User: The target is transcription elongation factor GreAB from Oceanospirillaceae: MNKETLRHAILLKLEDQLQLAIKAANEARDLAIHEQSQPETQYDTVGLEASYLAHGQSQRVFDLEVMIQTYRKQVFRAFTDEDEIALTALVHLQYPDARKAFFIGPCAGGLECNVDGEIIQLLTPQAPLARQLLGAFEGDEIMLPGQDTLIEILSVS

The starting binder is: SILEELEEIEEELQGESRIARRIIKSLRERIEREGSEEKIEELEEQLEIARTANRIVKAQIEIVQAQIDIVRAQ

Backbone model:
């Protein structure tokens, strides 16, 4: 896996979400402005509620733009089996019934990307799983709190 | 926590969908009582804009719900 390919997949997902929020903000703004240009309806609640909707979506646009810039600027490290897991590590984990891939990123936890047919889930450093992974090495076993199951770290890159 | 943040985002989006549905209802009621064909056309344009906004918000809810499911499974 090329980690720059992963960066581009993350950015594509965030950009898709950004375009949805932009479109919703524009639709709500158009509705609010159109309502205000109708003098006989200027005291109706539709314009006020459309403005609230536009505001919520505009805040969402801002948050997504911050996340996009964060991923554009973030240096993605190359890790070896002698490096401890840290921010920007891509890890493959062996669960009892499945193998799972995670990327420890600066933001956008819970995002899921498909890269060359492989599903990769984003973690932030504060996620419970990430807290068990940070500082560990390829070949280590970890357990989540309150779970009885060992998870093996198959690879770190 | 990321789960709390995503749950707050979903809650906000659900509220936005309720607002959009109220706008849709208000516009349909105004169309029903409007006698001017020109005004009805303008209101129907606004109604379609509101429906489009609600469709987008519902898609965003589905995205956030999927993210919540992923985070809970991690």
């Amino acid at each position: 896996m090329n980690k720059e390919t992963l960066r581009h997949a993350i950015l594509l997902k965030l950009e898709d979400q950004l375009q949805l929020a932009i479109k919703a903000a524009n639709e709500a703004r158009d509705l609010a402005i159109h309502e205000q240009s109708q003098p006989e309806t200027q005291y109706d609640t539709v314009g006020l509620e459309a403005s609230y909707l536009a505001h919520g979506q505009s805040q969402r646009v801002f948050d997504l733009e911050v996340m996009i810039q964060t991923y554009r600027k973030q240096v993605f490290r190359a890790f070896t089996d002698e490096d401890e897991i840290a921010l920007t590590a891509l890890v493959h984990l062996q669960y009892p019934d499945a193998r799972k891939a995670f990327f420890i990123g600066p933001c956008a936890g819970g995002l899921e990307c498909n890269v060359d047919g492989e599903i990769i889930q984003l973690l932030t450093p504060q996620a419970p799983l990430a807290r068990q992974l940070l500082g560990a090495f390829e070949g280590d076993e970890i357990m989540l709190p309150g779970q009885d199951t060992l998870i093996e770290i198959l690879s770190v890159s | 926590s990321i789960l709390e943040e995503l749950e707050e985002i979903e809650e906000e989006l659900q509220g936005e969908s309720r607002i959009a549905r109220r706008i849709i209802k208000s516009l349909r009621e105004r169309i029903e009582r409007e006698g001017s064909e020109e005004k009805i056309e303008e209101l129907e344009e606004q109604l379609e804009i509101a429906r489009t906004a609600n469709r987008i918000v519902k898609a965003q809810i589905e995205i956030v719900q999927a993210q919540i499911d992923i985070v809970r499974a991690q």

Reply: All structures and outcomes here are a model's predictions, without experimental confirmation.

User: With the starting binder as the reference, what about aspartate in place of Glu16 and glutamine in place of Lys39?

Reply: The pair is predicted to be severely damaging. Glu16 touches target Leu53, hydrogen-bonds to Gln57 and forms a salt bridge with Arg60, while Lys39 pairs with target Glu40. The candidate cannot be placed reliably. Aspartate may be too short, but either mutation could be responsible.

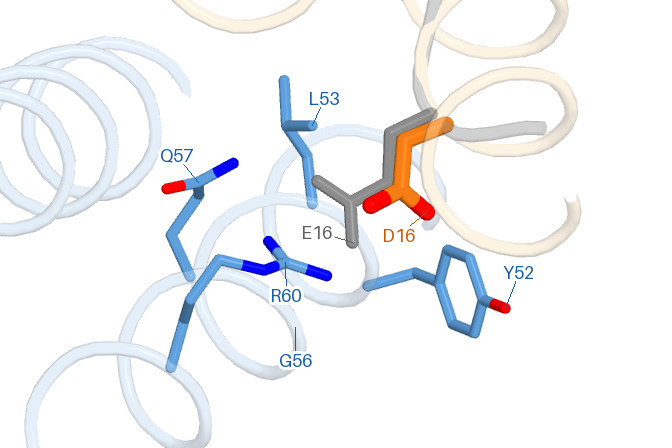
Aspartate (orange) in place of Glu16 (gray), overlaid on the reference pose, with target Leu53, Gln57 and Arg60 (blue). These views use one predicted model apiece and draw its polar contacts as dashes; the text follows the consensus of the predictions, so the two can differ.

User: And glutamate in place of Ala20?

Reply: Binding is less likely, by the model. Alanine grazes target Leu53, and with glutamate the pose becomes uncertain. A larger side chain may not fit there.

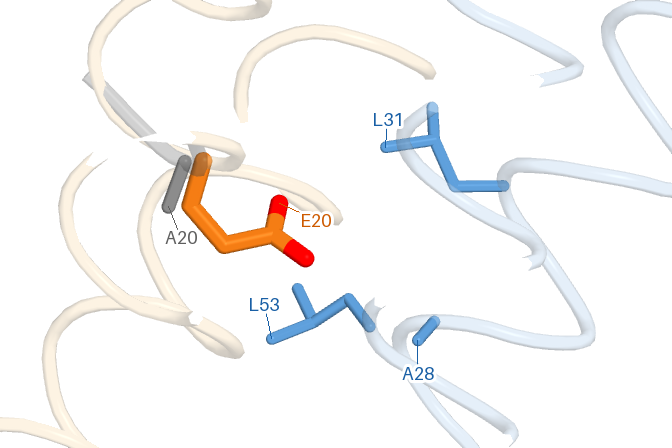
Glutamate in place of Ala20, overlaid on the reference pose near target Ala28, Leu31 and Leu53.

User: Glutamine in place of Leu13?

Reply: This is predicted to be very damaging. Leucine rests against target Arg60, perhaps covering its hydrocarbon stem as polar glutamine cannot. No dependable pose emerges.

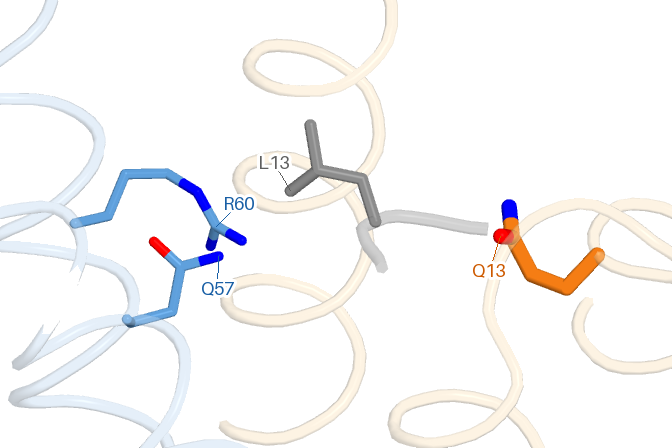
Glutamine in place of Leu13, overlaid on the reference pose near target Gln57 and Arg60.

User: How about asparagine in place of Ile19 and histidine in place of Glu42?

Reply: The model makes this candidate far less likely to bind. Ile19 lies against target Glu49 and Tyr52, and Glu42 hydrogen-bonds to target Gln38. The new contacts are uncertain, and the mutations' effects cannot be separated.

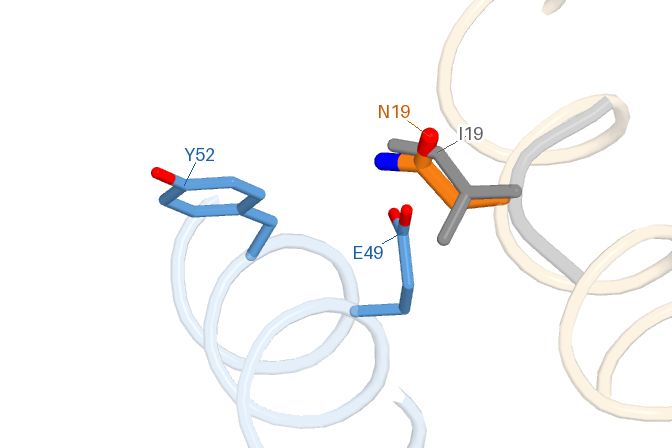
Asparagine in place of Ile19, with target Glu49 and Tyr52.

User: Lysine in place of Arg22?

Reply: The swap is predicted to be damaging. Arginine forms a salt bridge with target Glu49, whereas lysine leaves the placement unclear. Both are positive, so arginine's reach or broad tip may matter.

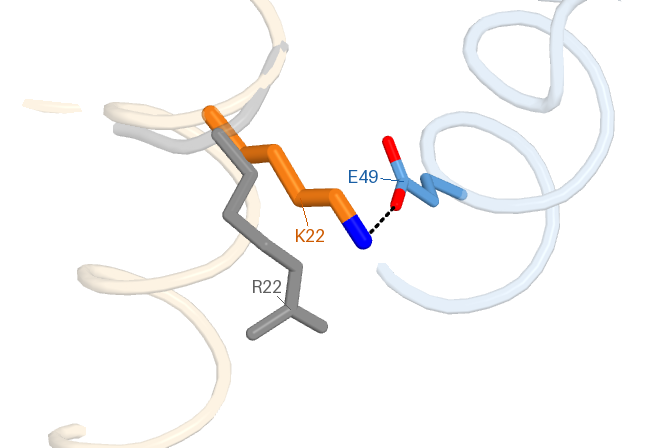
Lysine in place of Arg22, with target Glu49.

User: What about isoleucine in place of Ala20?

Reply: By the model, it is less likely to bind. Alanine's light touch on target Leu53 gives way to an unsettled pose. Since charged and hydrophobic replacements both hurt, size seems the likelier problem.

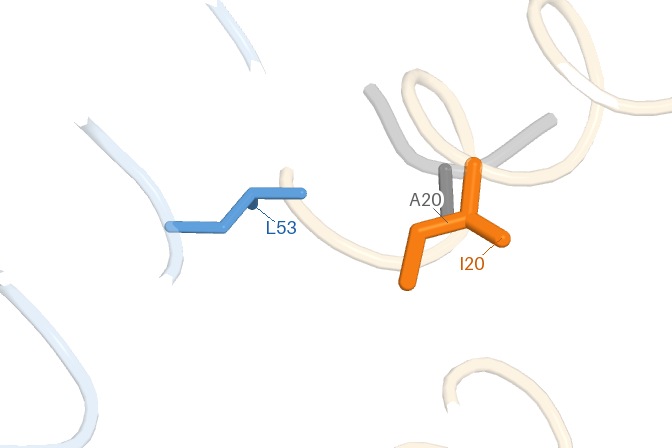
Isoleucine in place of Ala20, with target Leu53.

User: Threonine in place of Ser17?

Reply: This is predicted to be advantageous, and the candidate replaces the starting binder as the reference. Neither residue touches the target consistently, so contacts do not explain the gain.

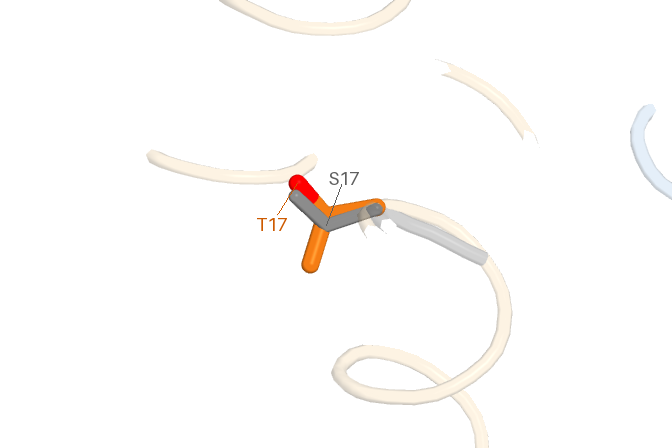
Threonine in place of Ser17, with no target residue close enough to draw.

User: And tyrosine in place of Leu13?

Reply: Binding becomes much less likely in the model. Leucine's packing on target Arg60 has no clear counterpart, as the candidate cannot be positioned confidently. Alongside glutamine's result, this suggests the site prefers a moderately sized aliphatic group.

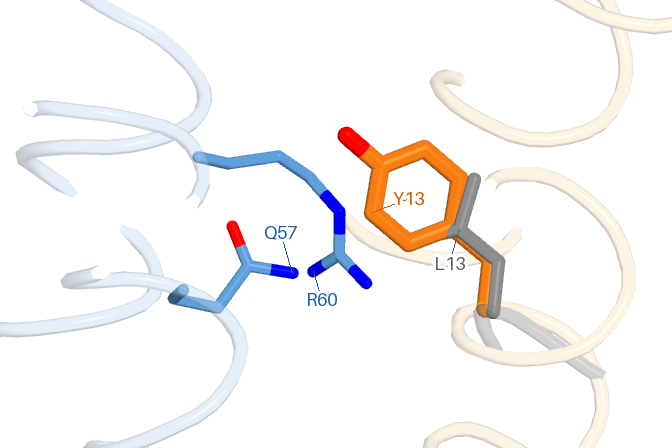
Tyrosine in place of Leu13, overlaid on the reference pose near target Gln57 and Arg60.

User: Tyrosine in place of Ile70?

Reply: It is predicted to be highly damaging. Isoleucine sits against target Gly110, Glu112 and Gln121, while tyrosine yields no trustworthy pose. Its ring may be too bulky for that strand surface.

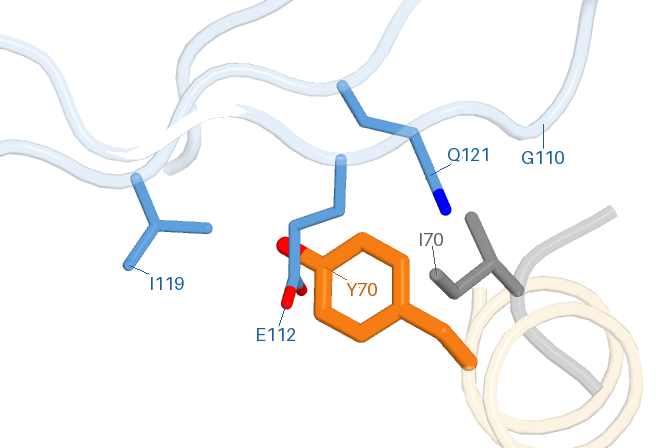
Tyrosine in place of Ile70, with target Gly110, Glu112 and Gln121.

User: What does lysine in place of Gln46 do?

Reply: It makes binding more likely, by the model, and joins the reference. Glutamine touches target Leu31 and hydrogen-bonds to His34. Lysine keeps Leu31 and trades His34 for a salt bridge with target Glu35. That charge pairing plausibly outweighs binder Ile49 losing its own contact with Leu31.

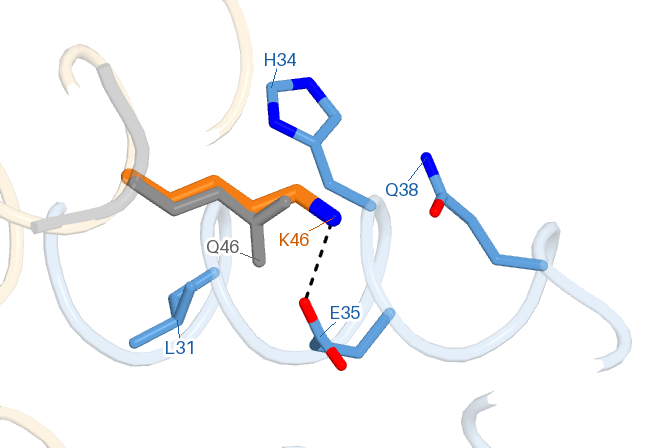
Lysine in place of Gln46, with target Leu31, His34 and Glu35.

User: Glutamine in place of Arg30, with isoleucine in place of Thr52?

Reply: Together they are predicted to be damaging. Arginine's salt bridges to target Glu35 and Asp44 disappear, and glutamine only brushes Val46. Position 52 still touches target Glu27, and binder Ile23 gains contact with target Leu31. The lost bridges are the likelier cause, though neither mutation is tested alone.

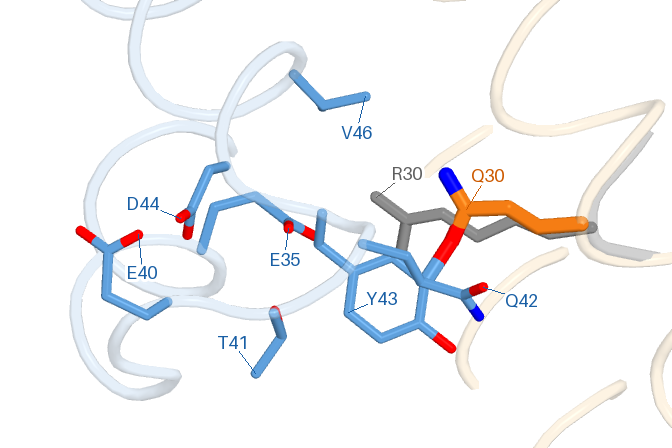
Glutamine in place of Arg30, with target Glu35, Asp44 and Val46.

User: Glycine in place of Ile49 and leucine in place of Gln74?

Reply: This candidate is far less likely to bind, by the model. Glycine nearly loses isoleucine's contact with target Glu27 and may loosen the helix. Leucine still meets target Phe102 and Leu123 but lacks glutamine's hydrogen bonds to Gln121 and the Leu122 backbone. Either loss could outweigh binder Ile23's added contact with target Leu31.

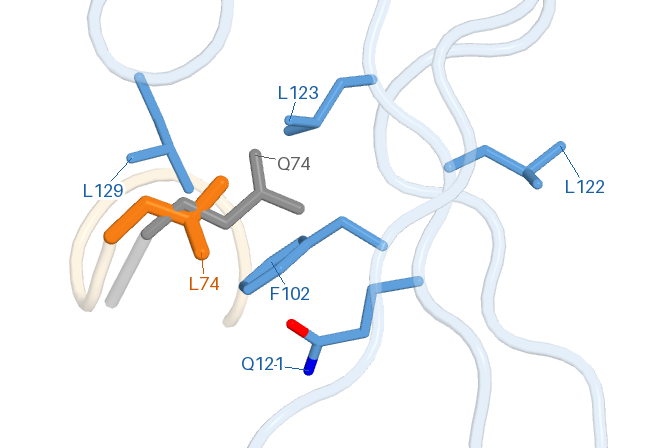
Leucine in place of Gln74, with target Phe102, Gln121, Leu122 and Leu123.

User: Asparagine in place of Gln60?

Reply: That is predicted to be severely damaging. Glutamine hydrogen-bonds to target Gln57, and asparagine leaves the pose in doubt. One carbon shorter, its amide may not reach.

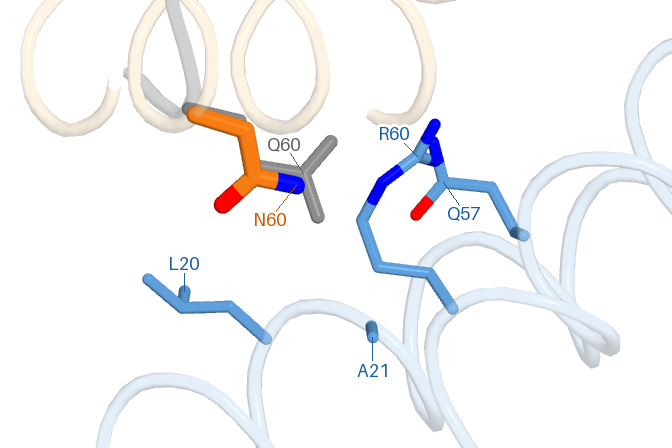
Asparagine in place of Gln60, with target Leu20, Gln57 and Arg60.

User: How does threonine in place of Ser26 fare?

Reply: It is predicted to be advantageous and enters the reference. Serine only skims target Asp44 and Val46, whereas threonine settles against both, probably because its extra methyl group fills a gap.

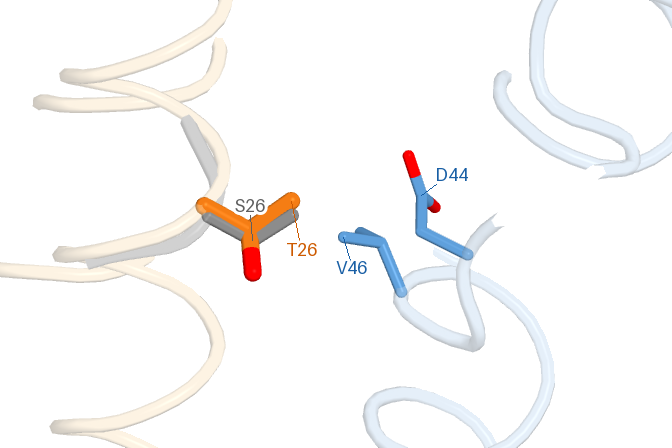
Threonine in place of Ser26, with target Asp44 and Val46.

User: Leucine in place of both Gln60 and Gln74?

Reply: The model finds binding much less likely. Hydrogen bonds to target Gln57, Gln121 and the Leu122 backbone vanish. Leu60 touches target Leu20, and Leu74 retains only target Phe102. Elsewhere, binder Gln67 gains target Leu111, while binder Ile70 loses target Gly110. Hydrophobic contact apparently cannot replace the amides' bonds, though each mutation's share is unknown.

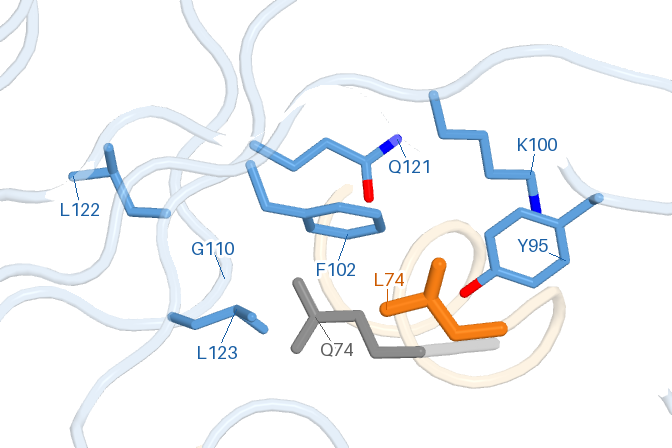
Leucine in place of Gln74, with target Phe102, Gly110, Gln121 and Leu123.

User: Isoleucine in place of Ala50 and glutamine in place of Ile63?

Reply: This candidate is more likely to bind, by the model, and becomes the reference. Ile50 presses on target Leu31, which alanine hardly reaches. Gln63 gives up isoleucine's packing on target Gln17, only grazing it and Leu20. Binder Ile23 also gains target Val46, and binder Gln67 hydrogen-bonds to the target's Gly109 backbone. Covering Leu31 may help, but neither mutation earns sole credit.

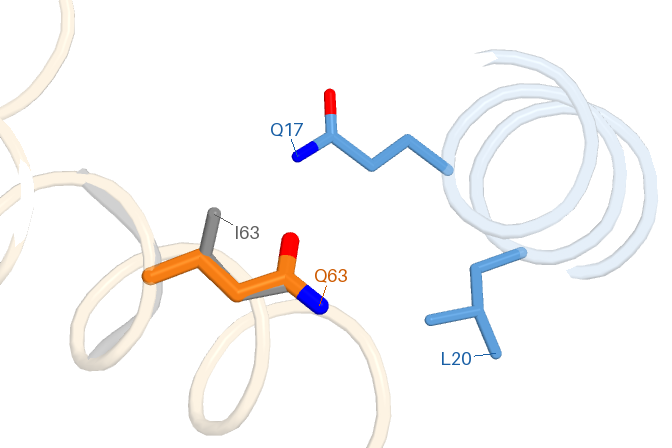
Glutamine in place of Ile63, with target Gln17 and Leu20.

User: Tryptophan in place of Arg30 and alanine in place of Gln60?

Reply: The combination is predicted to be very damaging. Tryptophan exchanges the salt bridges to target Glu35 and Asp44 for packing on Leu31 and Tyr43, and alanine loses the bond to target Gln57. The binder shifts: its Ile50 and Ile70 gain target Leu53 and Pro128, respectively, but its Glu12 and Leu13 leave target Arg60, and its Ile23 leaves target Val46. The lost polar contacts may together hold the alignment.

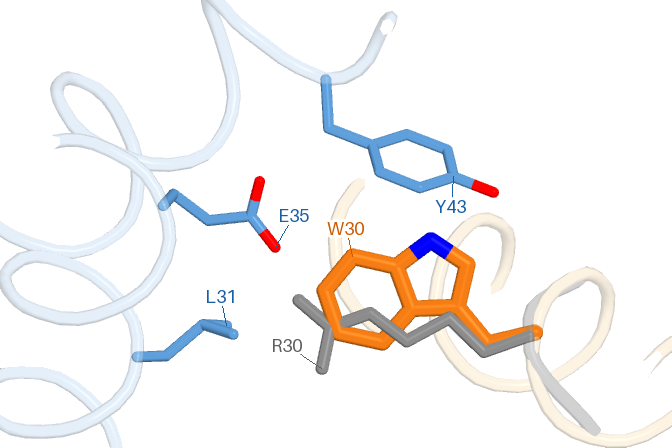
Tryptophan in place of Arg30, with the reference overlaid on the new pose near target Leu31, Glu35 and Tyr43.

User: Leucine in place of Val57?

Reply: It is predicted to be tolerated, with about the same outcome, so the reference stays. Valine lightly touches target Leu53 and Gln57, leucine only Gln57, and binder Ile19 picks up Leu53. The position seems peripheral.

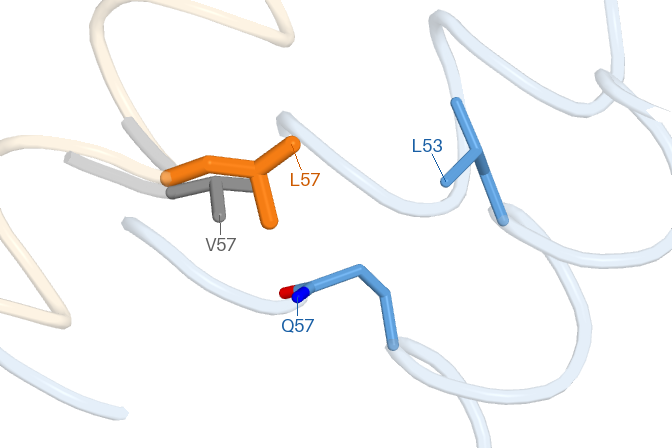
Leucine in place of Val57, with target Leu53 and Gln57.

User: Which design is best overall?

Reply: The reference carrying Thr17, Thr26, Lys46, Ile50 and Gln63 has a confidently predicted interface and is, by the model, far more likely to bind than the start: SILEELEEIEEELQGETRIARRIIKTLRERIEREGSEEKIEELEEKLEIIRTANRIVKAQIEQVQAQIDIVRAQ

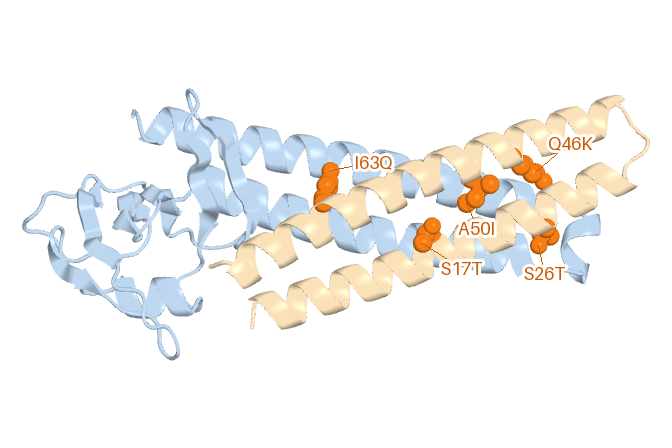
The final complex, with the target pale blue, the binder pale orange and the mutated side chains as orange spheres.

User: What does this target want from a binder?

Reply: The predictions favor long, complementary charges: binder Glu12 and Glu16 for target Arg60, Arg22 for target Glu49, Arg30 for target Glu35 and Asp44, and Lys46 for target Glu35. They also favor glutamines at binder positions 60 and 74, hydrogen-bonding to target Gln57 and the Gln121–Leu122 strand.

Modelled packing rests largely on binder Leu13, Thr26 and isoleucines 19, 23, 49, 50, 56 and 70, while Thr17 helps without steady contact. The predictions argue against enlarging Ala20, putting tyrosine at 13 or 70, making 13 polar, shortening Gln60 or using lysine at 22. Replacing Glu16, Ile19, Arg30, Ile49 or Gln74 also looks risky, though that evidence comes only from paired mutations.